User: A tryptophan just past three consecutive lysines marks this site on a Nudix hydrolase domain-containing protein from Bacillota.

The target sequence is: MKYIMMNMVRILNGSQVVVLDKKKKWGWEGLTFPGGKVEPNESFVDAAIREVKEETNLDINKLVLNGVIQWVDLTRDETQVGLLYTTKNVNGKLVEENREGKLFWCDYNEFIDMDGKSDSMADILTIFNGENTEIVKYYENDKEVKKTILSRNEG

The starting antibody Fv is: VH: QVQLVQSGAEVKKPGASVKVSCKGSGYTFTDYEIHWVRQAPGQRLEWIGEINPESGFAYYNQKFKGRVTLTVDISASTAYMELSSLRSEDTAVYYCARWELLRGSEPALDVWGQGTLVTVSS VL: DVVMTQSPLSLPVTPGEPASISCRSSQSLLYFWEGGYLNWYLQKPGQSPQLLIYGISNRASGVPDRFSGSGSGTDFTLKISRVEAEDVGVYYCMQSTPKVDTFGQGTKVEIK

Co-folded model of the target and the binder:
């Protein structure tokens, strides 16, 4: 079993959140939050700060871990682990595009109601809203076959 | 039918700049990214960067950032790569290539230009 | 940066015999959240590179059945079941991730 450590950051400024509209080219296309891989010898928080800087040009700090999501690939015997952070401490000017897609500030409540979010984003948002702390999604032949959820207050 | 045709060979002195063109035909130019790749004599292929013709957004290999500028002229269906502050190690064949999402999900460089030899010598 | 390492760098073959080329990436090319892509290109003598295999195992249009690709994660293989004279050239693996595209060193296939 190979594990890949990943991050995703919900970046808030007042009522607005940074949204990435991810191109089909990179898979998982649609509306999502910035994030990426943890590199060797990096703390999870440092990796998240670095990925945000590289993808958005924004400087962030004071990250709060909301929870984790796993994508377990039973066919390939690989697992991706997403560490989900929120920050309200952001400086700099958001770039309008990167290699992965277009970036913009969006009202958070409007974002929640928008169509076209990337796969798993609905599950991810239940962790960000405080409902759940862990989700594990199991895949076989690229189809989700099982999902387990740990609600907040269930340890 | 789908073709990428590049400008001709160039000889430059160190410190100069070069601008290589890549004209696309037989397809809708703005629907596909153009990538640039070089190959020094006897060396591996090296990715330089890419440009989205629709938006004009360019993304560069960090090795070349600051010396390379990618642009497009949509009306001419032509992409350009400009490399400045040339050094002898920039002597290479420079290729443009079209990026395509095969089977709707698998990206690849499916069509390549013929290459442009850039020679940097004193 | 993602480093792609090919083995062998030179591969003399007898026509009709099989050939196998290895490509290893310094980082996993998993596809679920932030996937990567692995393609193979052939550069015949005096020609531009041409797409051979895309998405690890899919043959490009016009590529014969004797070519096959396989692998996952960090380890990938191109196989030619029966090498023909037209197969000579330099074979490159290429990875694409959101951060960078990189090629392997190339494997020169020659008829001996």
């Amino acid at each position: 079993m190979k594990y890949i450590m990943m991050n995703m950051v919900r970046i808030l400024n007042g009522s607005q959140v940074v949204v990435l509209d991810k191109k089909k080219k990179w898979g998982w296309e649609g509306l999502t939050f910035p994030g990426g891989k943890v590199e060797p010898n990096e703390s999870f928080v440092d990796a998240a700060i670095r990925e945000v800087k590289e993808e958005t040009n924004l400087d962030i700090n004071k990250l709060v871990l909301n929870g984790v999501i796993q994508w377990v690939d039973l066919t390939r015997d690989e697992t991706q682990v997403g560490l989900l952070y929120t920050t309200k401490n952001v400086n700099g000017k958001l770039v309008e595009e990167n290699r992965e897609g277009k970036l913009f500030w969006c009202d958070y409540n409007e974002f929640i109601d928008m169509d076209g979010k990337s796969d798993s984003m609905a599950d991810i948002l239940t962790i960000f809203n405080g409902e759940n702390t862990e989700i594990v999604k199991y895949y076989e032949n690229d189809k989700e076959v099982k999902k387990t959820i740990l609600s907040r207050n269930e340890g | 039918q789908v073709q990428l045709v590049q400008s001709g060979a160039e000889v430059k002195k160190p410190g100069a700049s070069v601008k290589v063109s890549c004209k696309g035909s037989g397809y809708t130019f703005t629907d596909y990214e153009i990538h640039w790749v070089r190959q020094a004599p006897g060396q591996r292929l090296e990715w330089i960067g890419e440009i989205n013709p629709e938006s004009g957004f360019a993304y560069y290999n960090q090795k070349f950032k600051g010396r390379v500028t990618l642009t497009v002229d949509i009306s001419a269906s032509t992409a350009y790569m400009e490399l400045s502050s040339l050094r002898s190690e920039d002597t290479a064949v420079y290729y443009c290539a079209r990026w395509e999402l095969l089977r709707g999900s698998e990206p690849a460089l499916d069509v390549w230009g013929q290459g442009t030899l850039v020679t940097v010598s004193s | 940066d993602v480093v792609m390492t090919q083995s062998p760098l030179s591969l003399p073959v007898t026509p009709g015999e099989p050939a196998s080329i290895s490509c290893r990436s310094s980082q996993s090319l998993l596809y679920f959240w932030e996937g990567g892509y692995l393609n193979w290109y052939l550069q015949k003598p005096g020609q531009s590179p041409q797409l051979l295999i895309y998405g690890i195992s899919n043959r490009a249009s016009g590529v014969p059945d004797r070519f096959s690709g396989s692998g996952s994660g960090t380890d990938f293989t191109l196989k030619i079941s029966r090498v023909e004279a037209e197969d000579v050239g330099v074979y490159y693996c290429m990875q694409s991730t959101p951060k960078v595209d990189t090629f392997g060193q190339g494997t020169k296939v020659e008829i001996k």

How are replacements judged?

Advisor: Each candidate is compared with the reference, the best design so far. All structures and binding changes are computed predictions, not measurements. HC and LC mark the antibody's heavy and light chains, each numbered sequentially; residues without a chain label belong to the target.

User: HC Glu33 forms salt bridges with Lys23 and Lys25, HC Tyr59 rests against Arg99, and LC Tyr31 hydrogen-bonds to Arg76 and Asp142. What do HC E33D, HC Y59R and LC Y31F do?

Advisor: The candidate ranks far lower, with no reliable pose. A shorter acid, a positive charge beside Arg99 and a missing hydroxyl could each contribute.

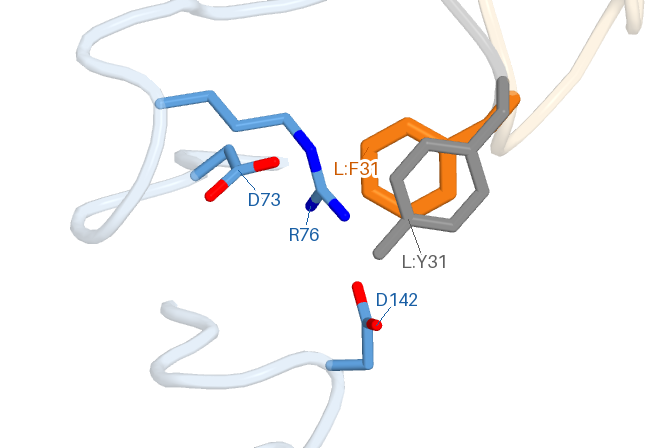
LC Y31F with target Asp73, Arg76 and Asp142; the old side chain is gray, the new one orange and the target residues blue. These views use one predicted model apiece and draw its polar contacts as dashes; the text goes by what most predictions agree on, which may be fewer bonds.

User: HC His35 grazes Lys25 and Arg99, HC Phe57 lies against Glu97 and Asn98, and LC Thr97 has a backbone hydrogen bond to Arg99. What about HC H35Q, HC F57N and LC T97A?

Advisor: They are predicted to impair binding. The backbone bond survives, but HC Asn57 trades packing for a hydrogen bond to Glu97, while HC Ser55 loses its own. Losing the aromatic cover may matter.

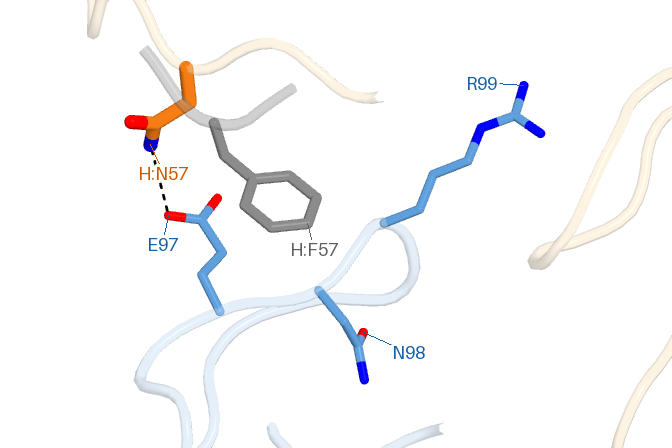
HC F57N with target Glu97, Asn98 and Arg99.

User: HC Trp99 leans on Lys25. How does HC W99D fare?

Advisor: It ranks higher and becomes the reference. HC Asp99 forms a salt bridge with Lys25, and HC Arg103 gains one with Asp21. An acid probably suits this lysine-rich loop better than a bulky ring.

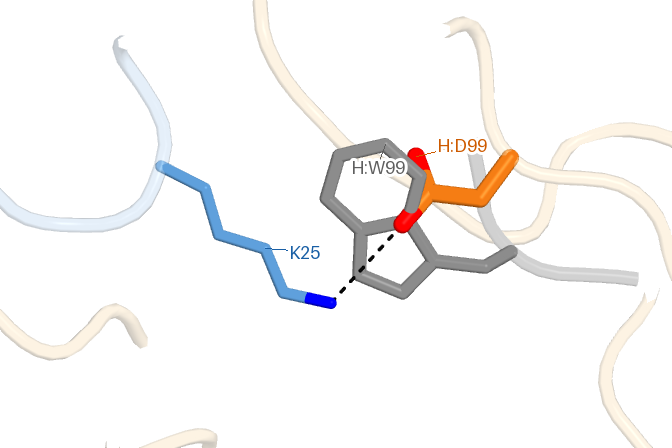
HC W99D with target Lys25.

User: And LC T97V, where the threonine's backbone bonds to Arg99?

Advisor: It scores level with the reference, which stays. Valine keeps the bond, presumably because it needs no side-chain hydroxyl.

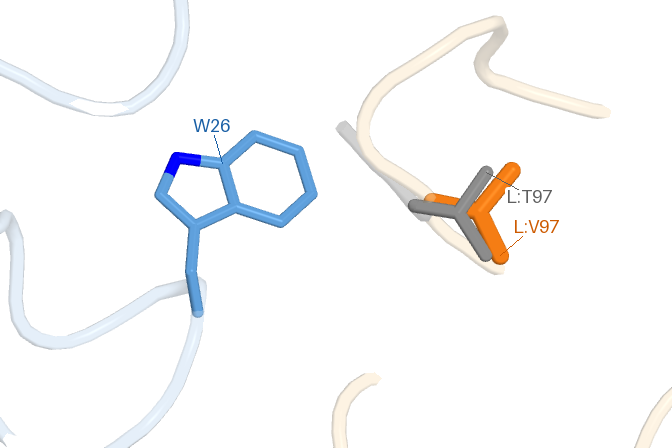
LC T97V with target Trp26.

User: HC Ser55 hydrogen-bonds to Glu97, and HC Tyr59 contacts Arg99. What if HC S55L and HC Y59F accompany LC T97V?

Advisor: The calculation strongly disfavors this. HC Leu55 merely touches Glu97, while both Arg99 contacts persist. Since LC T97V alone is neutral, suspicion falls on the HC replacements, especially a greasy leucine beside a carboxylate.

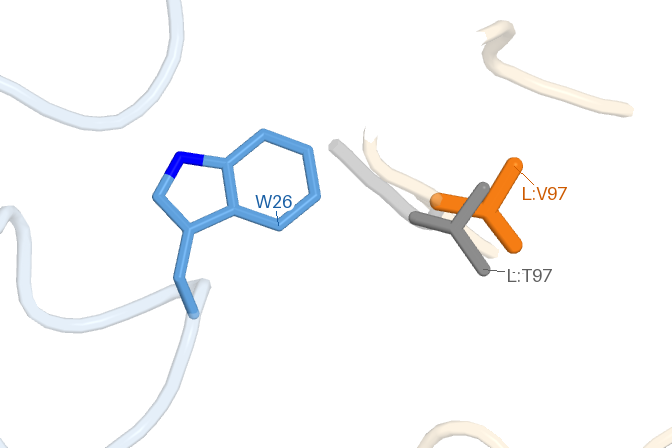
LC T97V in this combination, with target Trp26.

User: HC Glu106 has no steady partner; LC Trp33 touches Trp28 and Trp71 and bonds to Lys22 through its backbone. What follows from HC E106K with LC W33F?

Advisor: The pair is predicted to improve binding and is carried forward. LC Phe33 nestles against Met6, Met8 and Trp71, with backbone bonds to Lys22 and Gln80. HC Lys106 finds no partner, so the smaller ring's hydrophobic fit is the likelier cause, though it is not isolated.

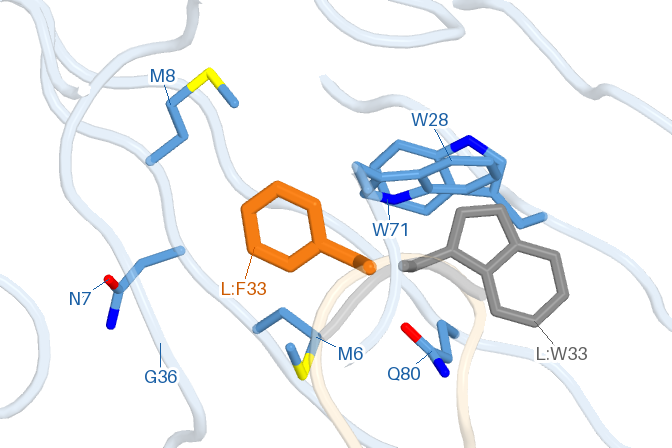
LC W33F with target residues including Met6, Met8, Trp28 and Trp71.

User: HC Arg103 pairs with Asp21 and Glu29, while LC Glu34 touches Met6 near the like charges of Glu55 and Glu100. How do HC R103S and LC E34G compare?

Advisor: They score below the reference. HC Ser103 only brushes Lys24, LC Gly34 has no stable contact, and the pose shifts. Lost salt bridges and packing seem to outweigh any relief from repulsion.

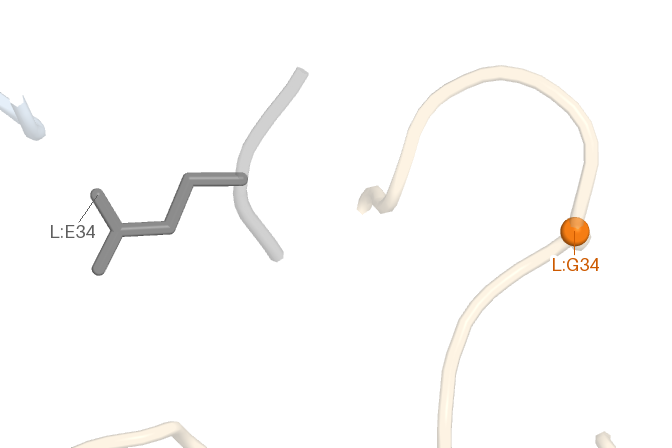
LC E34G, with the old binder laid onto the new pose and no target residue close enough to draw.

User: HC Gly104 has a backbone bond to Glu29, LC Leu30 contacts Ile4 and Gln80, and LC Tyr37 lies against Lys25 and Trp26, bonding to the lysine's backbone. What about HC G104R, LC L30T and LC Y37F?

Advisor: The ranking hardly moves, so the reference stands. HC Arg104 has no steady contact, LC Thr30 meets Ile4, Met6 and Lys37, and LC Phe37 keeps the packing. A new salt bridge from LC Glu34 to Lys37 may offset the lost hydrogen bonds.

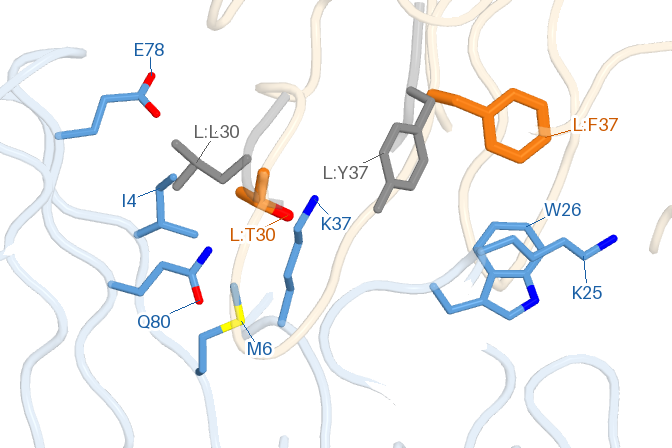
LC L30T and LC Y37F with target residues including Ile4, Met6, Lys25, Trp26 and Lys37.

User: HC Lys106 is unpartnered, and LC Phe32 sits among Trp28, Trp71, Asp73 and Tyr139, bonding backbone to backbone with Trp28. What do HC K106E and LC F32N do?

Advisor: This candidate ranks lower. HC Glu106 gains a salt bridge with Lys24, but the pose shifts, leaving LC Asn32 against Gly27 and Gln80. A small amide probably cannot fill the aromatic pocket.

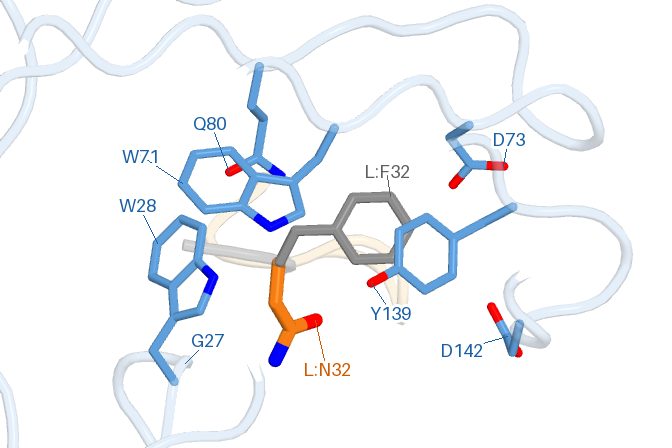
LC F32N with target residues including Gly27, Trp28, Trp71 and Tyr139.

User: LC Leu30 touches Ile4 and Gln80, and LC Asp101 forms a salt bridge with Arg99. How about LC L30E with LC D101N?

Advisor: The calculation disfavors them. LC Glu30 pairs with Lys37, while LC Asn101 holds Arg99 by only a hydrogen bond. The charge pair at Arg99 may be worth more than the new one.

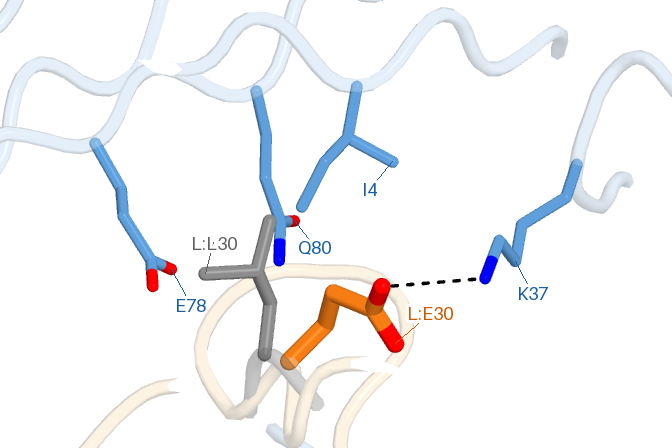
LC L30E with target Ile4, Lys37, Glu78 and Gln80.

User: LC Phe33 contacts Met6, Met8 and Trp71. What does LC F33V change?

Advisor: Predicted binding is about the same, and phenylalanine stays. Valine gives up those contacts and rests on Tyr139, suggesting that this loop has more than one workable hydrophobic fit.

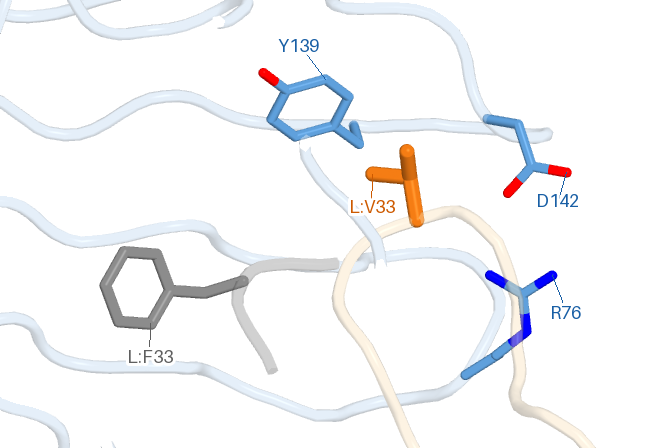
LC F33V with target Arg76, Tyr139 and Asp142, the old binder laid onto the new pose.

User: HC Phe57 covers Glu97 and Asn98, LC Pro98 meets Trp26 and Glu100, and LC Asp101 pairs with Arg99. What of HC F57L, LC P98G and LC D101K?

Advisor: They score far below the reference, and no dependable pose emerges. Lysine may repel Arg99, glycine may loosen the loop, and leucine offers less flat surface.

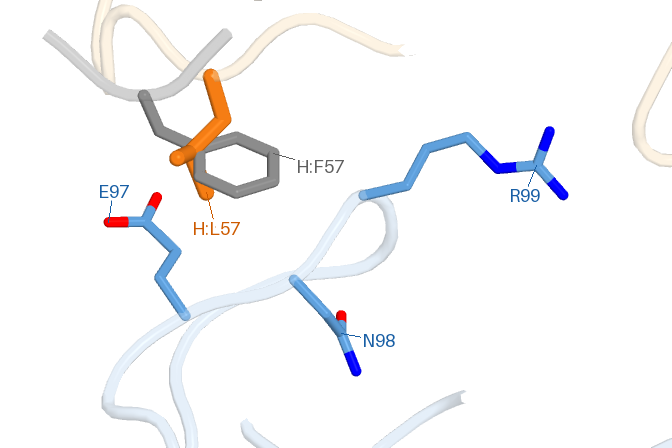
HC F57L with target Glu97, Asn98 and Arg99.

User: HC Lys106 and HC Ala108 lack steady contacts, and LC Tyr31 now only skims Gly27 and Gln80. How do HC K106E, HC A108G and LC Y31R fare?

Advisor: The calculation favors this candidate, making it the reference. LC Arg31 forms a salt bridge with Asp142 and a backbone bond to Gln80, and lies against Arg76 despite their like charges. That bridge plausibly helps, though the HC replacements could act indirectly.

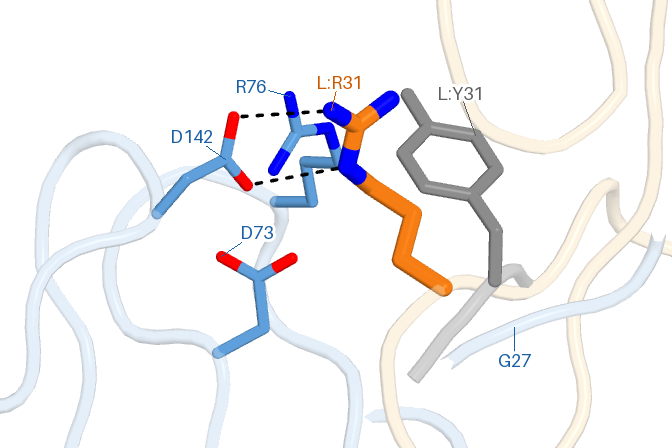
LC Y31R with target Gly27, Asp73, Arg76 and Asp142.

User: LC Tyr37 rests on Lys25. What happens with LC Y37S?

Advisor: It roughly ties and is not kept. Serine just grazes Trp26, and neighboring contacts rearrange, so the ring appears dispensable.

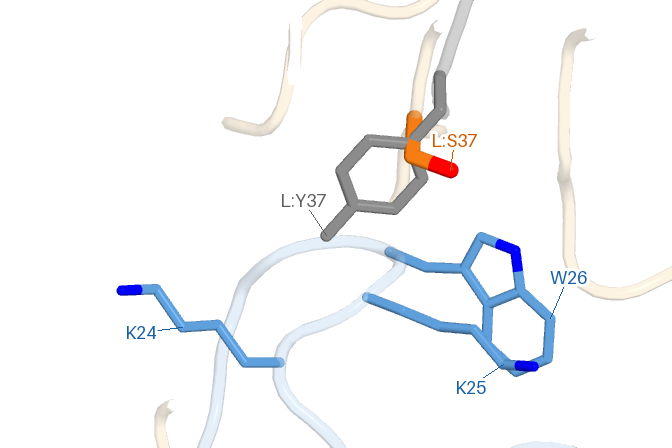
LC Y37S with target Lys24, Lys25 and Trp26.

User: With LC Pro98 against Trp26 and Glu100, and LC Asp101 paired with Arg99, what do LC P98Y and LC D101Q do?

Advisor: They are predicted to impair binding severely. The pose is uncertain, but tyrosine may crowd Trp26, and glutamine cannot balance the charge of Arg99.

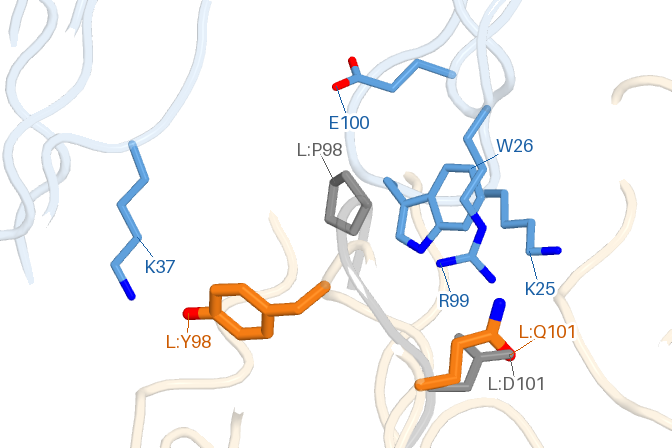
LC P98Y and LC D101Q laid onto the earlier design's pose, with target Lys25, Trp26, Lys37, Arg99 and Glu100.

User: Which design ranks highest overall?

Advisor: The one carrying HC W99D, HC A108G, LC Y31R and LC W33F, with HC Glu106 restored. It ranks far higher than the start, with a confidently predicted interface.

Its sequence is: VH: QVQLVQSGAEVKKPGASVKVSCKGSGYTFTDYEIHWVRQAPGQRLEWIGEINPESGFAYYNQKFKGRVTLTVDISASTAYMELSSLRSEDTAVYYCARDELLRGSEPGLDVWGQGTLVTVSS VL: DVVMTQSPLSLPVTPGEPASISCRSSQSLLRFFEGGYLNWYLQKPGQSPQLLIYGISNRASGVPDRFSGSGSGTDFTLKISRVEAEDVGVYYCMQSTPKVDTFGQGTKVEIK

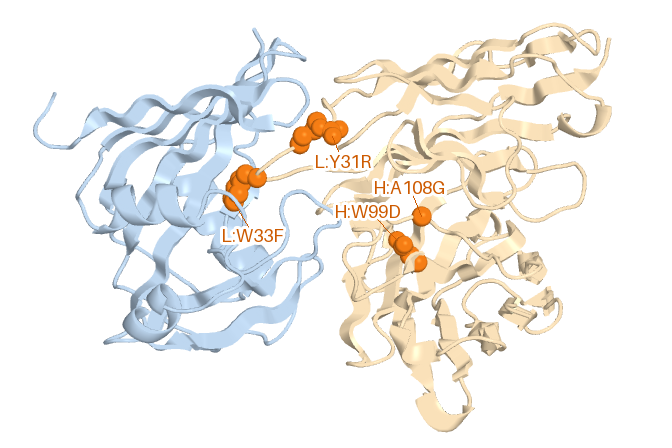
The final complex, with the target pale blue, the binder pale orange and side chains that differ from the start as orange spheres.

User: What does this target want from a binder?

Advisor: The predictions favor acids facing its basic loops: HC Glu33 and HC Asp99 at Lys25, and HC Glu50 and LC Asp101 at Arg99. They also favor aromatic LC Phe32 between Trp28 and Trp71, a hydrophobic residue such as phenylalanine or valine at LC 33, and LC Arg31 reaching Asp142. Small, polar HC Ser55 and aromatic HC Phe57 suit Glu97, and compact LC Pro98 suits Trp26.

LC 37 and LC 97 tolerate change. Candidates that remove the acid at LC 101, the ring at LC 32 or HC 57, the hydroxyl at HC 55 or the arginine at HC 103 all rank lower. Those replacements come in combinations, so the case for avoiding any single one is an inference.